Antibody Fv variants against Tail protein X

The target is Tail protein X from Pseudomonadota.

Target sequence: MTKRDPINYRVRNGERLDQIIYRHYDIKSDELSDILEFIYVSNPHLAAIKQPFKTPLTIFLPSLPELVKSQGVNLWD

Starting Fv, numbered sequentially along each chain: VH: QVQLVQSGSEVKKPGASVTVSCKASGYNFTNYLLHWVRQAPGQGLEWIGWIAPGYGAANYGQKFEDRVSMTRETSISTAYMELRSLRSDDTAVYYCLTRVFTRGASYYYWGQGTLVTVSS VL: DIQMTQSPSTLSASVGDRVTITCRASQTVLGSLAWYQQKPGKAPNILIYKASRLANGVPARFSGGGSGTEFTLTISGLQPDDFATYYCQQYLFKPLTFGQGTKVEIK

In silico complex, binder last:
Amino acid sequence: MTKRDPINYRVRNGERLDQIIYRHYDIKSDELSDILEFIYVSNPHLAAIKQPFKTPLTIFLPSLPELVKSQGVNLWD
Amino acid sequence: QVQLVQSGSEVKKPGASVTVSCKASGYNFTNYLLHWVRQAPGQGLEWIGWIAPGYGAANYGQKFEDRVSMTRETSISTAYMELRSLRSDDTAVYYCLTRVFTRGASYYYWGQGTLVTVSS
Amino acid sequence: DIQMTQSPSTLSASVGDRVTITCRASQTVLGSLAWYQQKPGKAPNILIYKASRLANGVPARFSGGGSGTEFTLTISGLQPDDFATYYCQQYLFKPLTFGQGTKVEIK
Repeated sequence: MTKRDPINYRVRNGERLDQIIYRHYDIKSDELSDILEFIYVSNPHLAAIKQPFKTPLTIFLPSLPELVKSQGVNLWD
Repeated sequence: QVQLVQSGSEVKKPGASVTVSCKASGYNFTNYLLHWVRQAPGQGLEWIGWIAPGYGAANYGQKFEDRVSMTRETSISTAYMELRSLRSDDTAVYYCLTRVFTRGASYYYWGQGTLVTVSS
Repeated sequence: DIQMTQSPSTLSASVGDRVTITCRASQTVLGSLAWYQQKPGKAPNILIYKASRLANGVPARFSGGGSGTEFTLTISGLQPDDFATYYCQQYLFKPLTFGQGTKVEIK
């Protein structure tokens, strides 16, 4: 579920952010790095946290259309 | 057009601190990470860290954690990198960079670089 | 930390040659790999991102390939403007890391 509702995801011990993104979002592999940076922008607490993650940790996973569409073609293209 | 314009070159003595600024224009400054990278003369590139300009949260490479601070002033779309306790091997060109992306494309913007020379 | 190892360190070539530079990551970077060109005194310029995507304005003679831990940059029909130093970079995991560089020199 990538387009409807943002969620707060409770991380499982030993997960990496790329694994969480791949599992949660319907994305192509070449979009992974963009979503990673977007997650960091949306989750300030992650700046200081090493991977793989240790519990407890909760990550906000925003809706992709909400994040990508608003910044789109007319501003950066 | 997107631009990252950095502050001018600096000459410092060992033990001093330096702050390099990076003024962004042409994109929404708070929507993308801003990275700092350096390059010593004749050497490769070394990532220092990034700042998330909206919240001001920063992530530093472990090598720099004890000596670097990254901040920003969102009202003037400017990022700052302070490196403390300088030593001669900190002599390098310091770059800011950002990656601005849509679903269709990514665009990479680098500042022009700021030479920091540390000598006695 | 993910180590990025380029080969060769230096490459001598002539205009018109096809050259290939390789980059090995110490673990998978899931396609989050960029290639840069740098000339003396200038900031690096992006050539390839997402392992194989040609950046805007980059000539079609540049191409990126590979997956997993093994990546290549290929220049088909080397031009005088292509004599420079090339870097790979992974940007999936912190710290973001660069290869040590490959200098492409005129033979």

All structures and outcomes here are model predictions, and none has been checked by experiment.

Mutant 1. The heavy-chain L33D variant's affinity is estimated to be far lower than that of the parent sequence, the best design so far. L33, in CDR-H1, packs against target E37, Y40 and V41, and with aspartate the model cannot place the antibody reliably. The swap probably fails by removing hydrophobic surface and putting a negative charge beside E37.

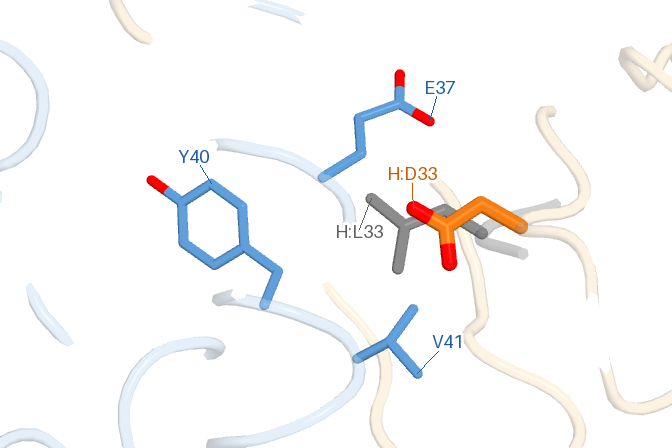
Heavy-chain L33D is laid onto the parent pose near target E37, Y40 and V41, with the old side chain gray, the new one orange and the target's residues blue. These views use one predicted model apiece and draw its polar contacts as dashes; the text follows the consensus of the predictions, so the two can differ.

Mutant 2. Scoring heavy-chain L33K/light-chain L92M suggests much poorer binding. In the parent sequence, L92 of CDR-L3 rests on target L32 and L36, while the mutant has no dependable pose. Lysine could in principle pair with target E37, but may be too polar for the neighboring Y40 and V41. The effects of the two swaps cannot be separated.

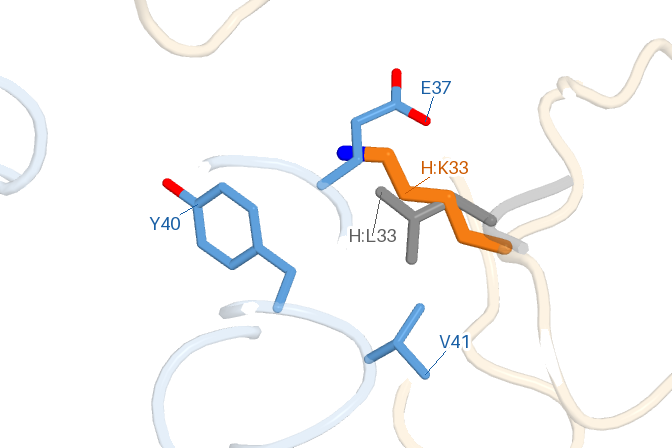
Heavy-chain L33K is overlaid on the parent pose beside target E37, Y40 and V41.

Mutant 3. With heavy-chain Y107H, predicted affinity is roughly maintained. The CDR-H3 tyrosine packs against target D77 and hydrogen-bonds to it, whereas histidine makes no lasting contact. The pose shifts, and heavy-chain R103 loses its salt bridge to target E31. These contacts apparently contribute little, and the parent sequence stays.

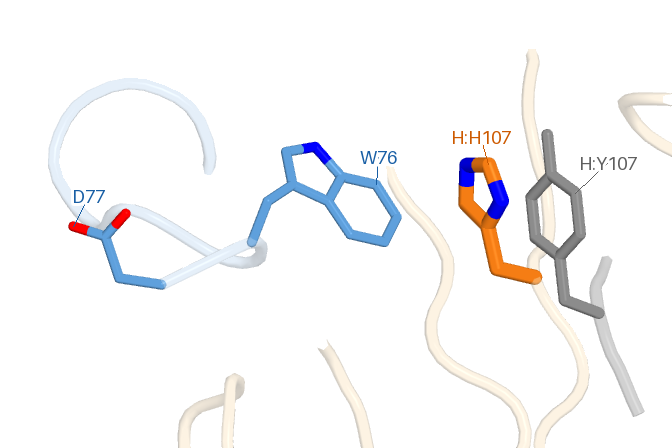
Heavy-chain Y107H is shown with target W76 and D77.

Mutant 4. The heavy-chain R99K variant's affinity is estimated to be higher than the parent's. Lysine keeps this CDR-H3 position's salt bridges to target D34 and E37 but drops arginine's hydrogen bond to the target S33 backbone. Light-chain Y91 gains a backbone hydrogen bond to S33, while light-chain F93 leaves target D18. The compact charged tip may fit between the acids better. R99K enters the parent sequence.

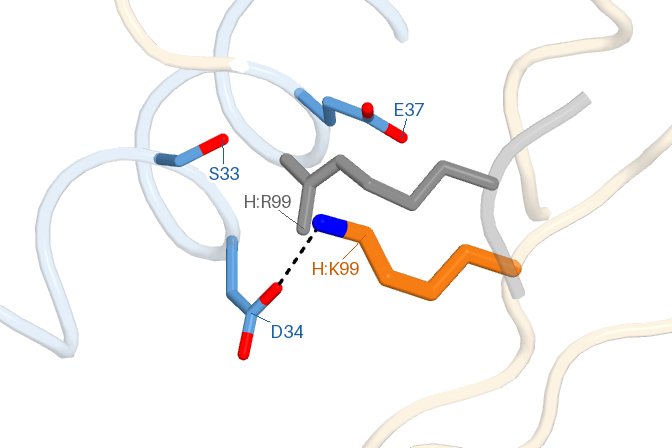
Heavy-chain R99K is shown with target S33, D34 and E37.

Mutant 5. Scoring light-chain F93Y suggests better binding. The CDR-L3 phenylalanine has no consistent contact in the current parent, and tyrosine just reaches target D18. A hydroxyl plausibly suits a carboxylate better than a bare ring does, though so faint a contact explains little. F93Y is carried forward.

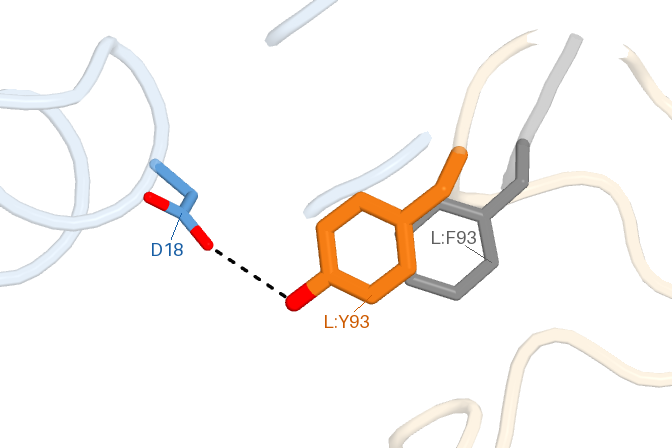
Light-chain F93Y is shown with target D18.

Mutant 6. With heavy-chain Y55D/R103K, computed affinity decreases sharply. Position 55, in CDR-H2, still meets target P44, but lysine in CDR-H3 loses the packing that R103 now makes on target L67. The pose moves, and light-chain Y91 loses its hydrogen bond to target S33. Aspartate is probably a poorer partner for proline than an aromatic ring is, although neither swap is tested alone.

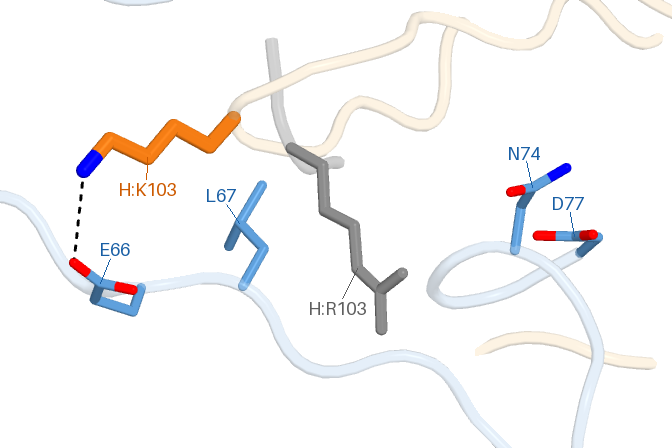
Heavy-chain R103K is shown with target E66, L67, N74 and D77.

Mutant 7. The heavy-chain A52L/light-chain S32T variant's affinity is estimated to be far below the parent's. A52, in CDR-H2, only grazes target Y40 and V41, while leucine packs on F38 and V41. In CDR-L1, threonine presses on target S33, which serine merely brushes. The added bulk seems to displace the antibody. Heavy-chain N31 and Y55 reach target P65 and P62, respectively, but heavy-chain H35 loses its hydrogen bond to target E37, heavy-chain W50 trades target A47 for V41, and Y55 leaves target P44. Either swap could be responsible.

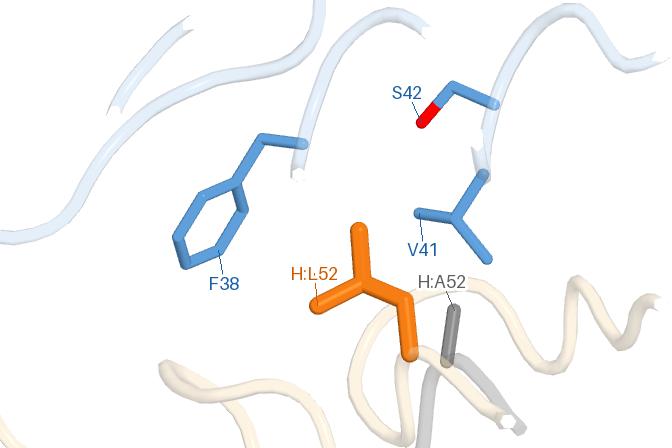
Heavy-chain A52L is shown with target F38, V41 and S42, with the parent laid onto the new pose.

Mutant 8. Scoring heavy-chain L33R suggests much weaker binding. Leucine's packing on target E37 and V41 gives way to an unresolved binding mode. Since acidic and basic replacements both fare badly on their own, the site seems to need nonpolar packing more than a charge partner for E37.

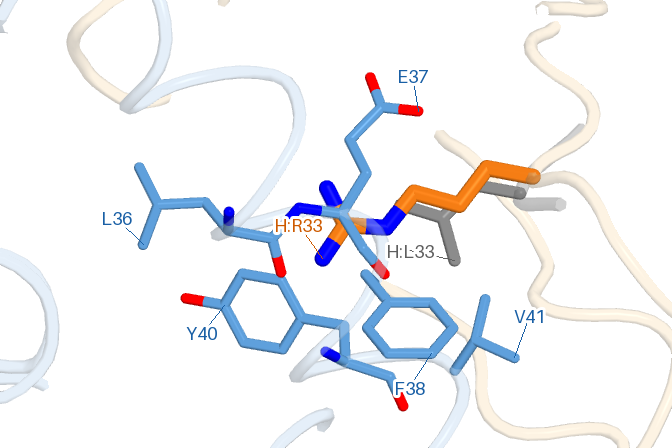
Heavy-chain L33R is overlaid on the parent pose among target L36, E37, F38, Y40 and V41.

Mutant 9. With light-chain L30Q/G31N, predicted affinity decreases. Both CDR-L1 positions touch the target only lightly in the parent, around S29 and D30. Glutamine adds a hydrogen bond to target Y22, and asparagine remains peripheral. In the shifted pose, gains include a salt bridge from light-chain R53 to target D30. However, the hydrogen bonds from heavy-chain H35 to target E37 and light-chain Y91 to target S33 disappear, and these losses may outweigh the gains.

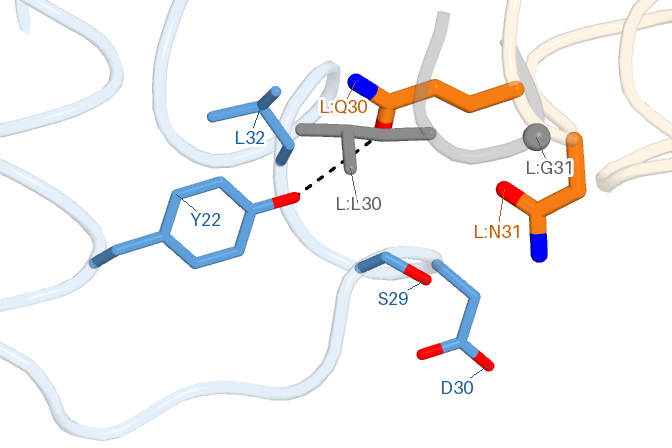
Light-chain L30Q/G31N is shown with target Y22, S29, D30 and L32.

Mutant 10. The heavy-chain A52N/light-chain L96W variant's affinity is estimated to exceed the parent's. Where alanine hardly makes contact, asparagine hydrogen-bonds to the backbone of target Y40 and V41. Tryptophan, in CDR-L3, just reaches target E37, which leucine does not. The pose adjusts, bringing heavy-chain F101 onto target F38 and light-chain R53 into a salt bridge with target D30. An amide may suit this backbone better than the leucine of mutant 7, but neither swap is isolated. Both join the parent sequence.

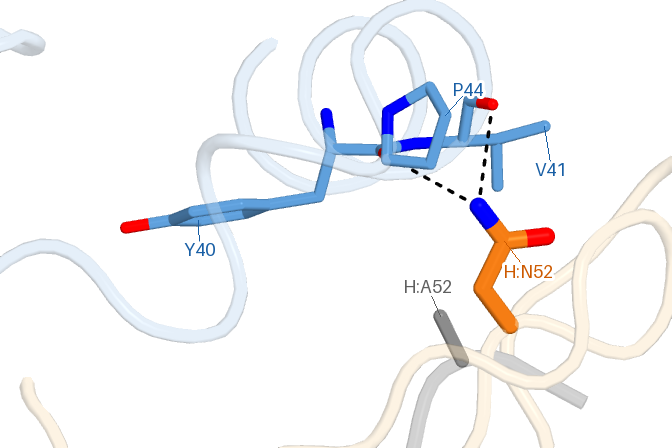
Heavy-chain A52N is shown with target Y40, V41 and P44.

Mutant 11. Scoring heavy-chain W50T suggests far poorer binding. The CDR-H2 tryptophan spans target Y40 and A47, whereas threonine packs only on V41. CDR-H1 shifts onto target P65 and F38, heavy-chain L33 and N52 lose their hold on target Y40, and heavy-chain H35 releases target E37. The broad ring probably keeps its neighbors in register.

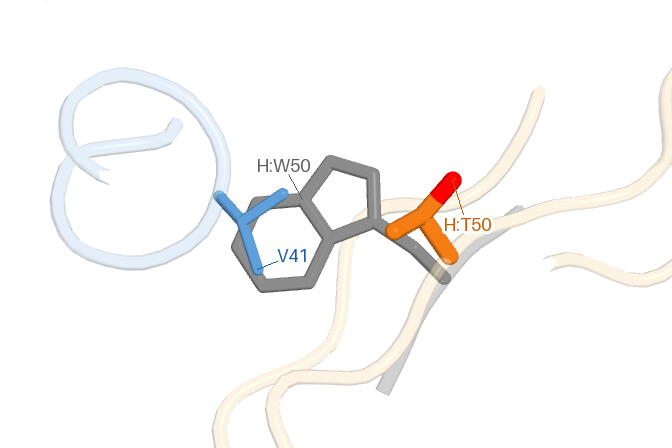
Heavy-chain W50T is shown with target V41, with the parent laid onto the new pose.

Mutant 12. With light-chain L30H, modelled affinity is about the same. Leucine skims target Y22, S29, D30 and L32, while histidine settles on S29, and light-chain K50 gains a salt bridge to target D34. The added contacts bring no clear benefit, so the parent sequence is retained.

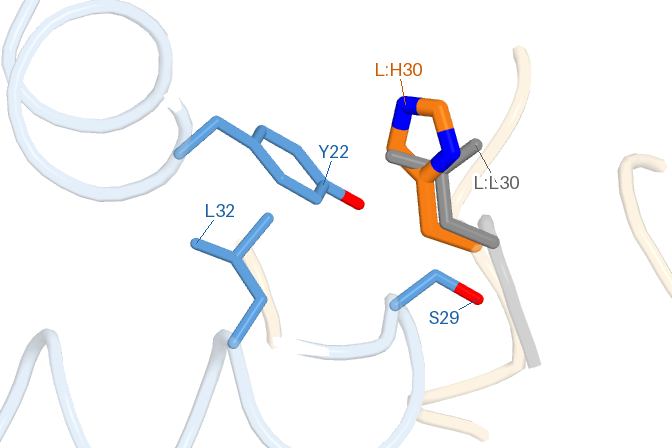
Light-chain L30H is shown with target Y22, S29 and L32.

Mutant 13. The heavy-chain N28T/T102S variant's affinity is estimated to be lower than the parent's. Neither residue at CDR-H1 position 28 engages the target steadily, but serine in CDR-H3 loses T102's packing on target L67. The pose shifts, and although light-chain K50 gains a salt bridge to target D34, heavy-chain K99 and F101 both lose target E37. Threonine's methyl group may help seat the loop, though N28T could also contribute.

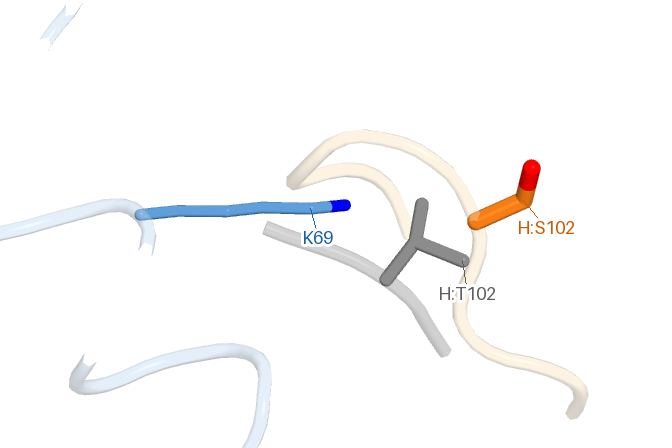
Heavy-chain T102S is shown with target K69, with the parent laid onto the new pose.

Mutant 14. Scoring heavy-chain L33F/light-chain L92M suggests much poorer binding. The parent's heavy-chain leucine contacts target E37, Y40 and V41, and its light-chain leucine contacts target L32, but the mutant's placement is uncertain. Phenylalanine is nonpolar yet may be too large for position 33. L92M, also present in mutant 2, could equally be at fault.

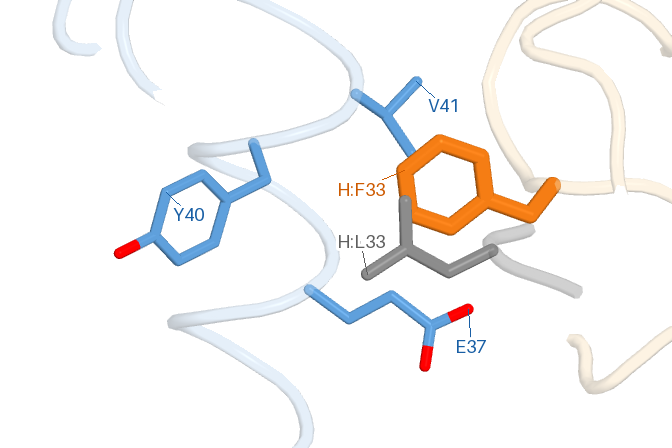
Heavy-chain L33F is overlaid on the parent pose beside target E37, Y40 and V41.

Mutant 15. With light-chain L30P/L92K, predicted affinity falls steeply. Proline gives up L30's faint contacts, and lysine only skirts target D18 and L32, where L92 packs on the latter. Light-chain Y91 also loses its hydrogen bond to target S33. A charge beside a hydrophobic residue, a distorted CDR-L1, or both could explain the drop.

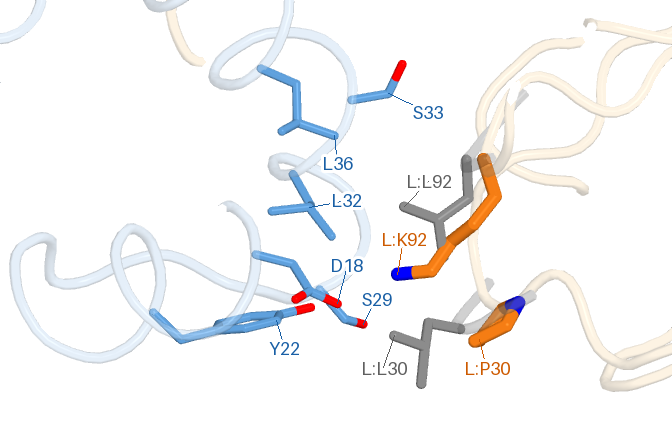
Light-chain L30P/L92K is shown with target D18, Y22, S29, L32, S33 and L36.

Mutant 16. The heavy-chain R103G/Y108F variant's affinity is estimated to be higher than the parent's. Glycine gives up arginine's packing on target L67 and lies loosely near E66 and S70, while CDR-H3 position 108 has no stable contact before or after. The pose shifts, and light-chain L30 settles onto target S29. These contacts do not explain the gain, though glycine may let the loop relax. R103 appears dispensable, which points toward Y55D as the problem in mutant 6. Both swaps are kept.

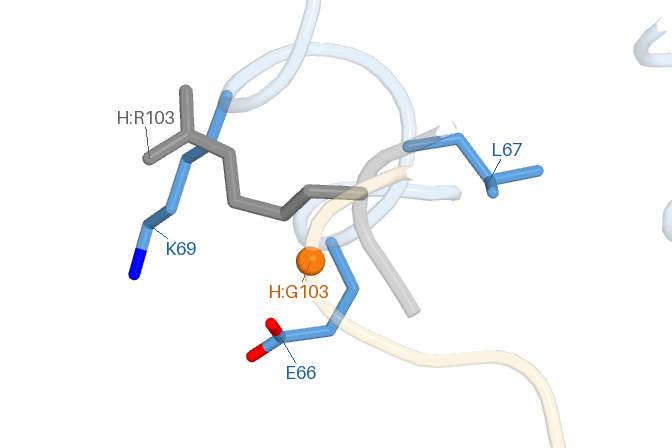
Heavy-chain R103G is shown with target E66, L67 and K69.

The best design overall combines heavy-chain A52N/R99K/R103G/Y108F with light-chain F93Y/L96W. Its interface is modelled with confidence, and it is predicted to bind far better than the starting Fv.

Final sequence: VH: QVQLVQSGSEVKKPGASVTVSCKASGYNFTNYLLHWVRQAPGQGLEWIGWINPGYGAANYGQKFEDRVSMTRETSISTAYMELRSLRSDDTAVYYCLTKVFTGGASYFYWGQGTLVTVSS VL: DIQMTQSPSTLSASVGDRVTITCRASQTVLGSLAWYQQKPGKAPNILIYKASRLANGVPARFSGGGSGTEFTLTISGLQPDDFATYYCQQYLYKPWTFGQGTKVEIK

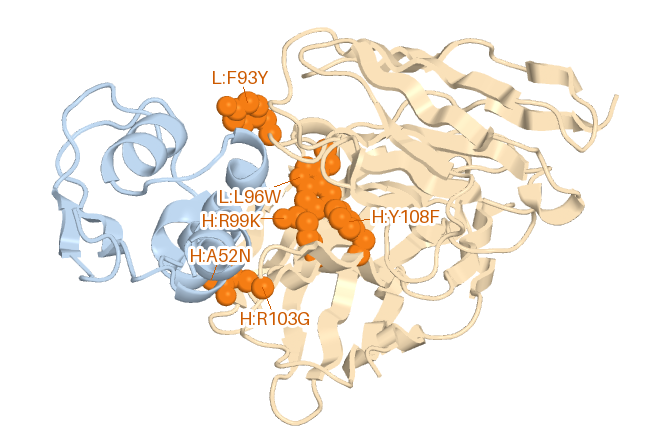
The final complex is shown with the target pale blue, the antibody pale orange and the side chains that differ from the start as orange spheres.

The predictions favor a binder that covers the target's Y40, V41, P44 and A47 with well-fitted, largely nonpolar side chains. On the heavy chain, that means leucine at 33, tryptophan at 50 and probably tyrosine at 55, with N52 hydrogen-bonding to the target backbone. The target's acids call for positive charges and hydrogen-bond donors: heavy-chain K99 for D34 and E37, heavy-chain H35 for E37, light-chain K50 and R53 for D34 and D30, and light-chain Y93, which in the final model hydrogen-bonds to D18. Light-chain Y91 and L92 hold target S33 and L32, and heavy-chain F101 covers target D34, E37 and F38.

Heavy-chain 107 and light-chain 30 each tolerate histidine, and heavy-chain 103 seems to need no side chain. The models disfavor charge at heavy-chain 33 and a small residue at heavy-chain 50. Paired swaps also caution, less firmly, against extra bulk at heavy-chain 33, leucine at heavy-chain 52 and replacing light-chain L92. New peripheral contacts are not predicted to pay when they cost the hydrogen bonds and salt bridges to target S33 and E37.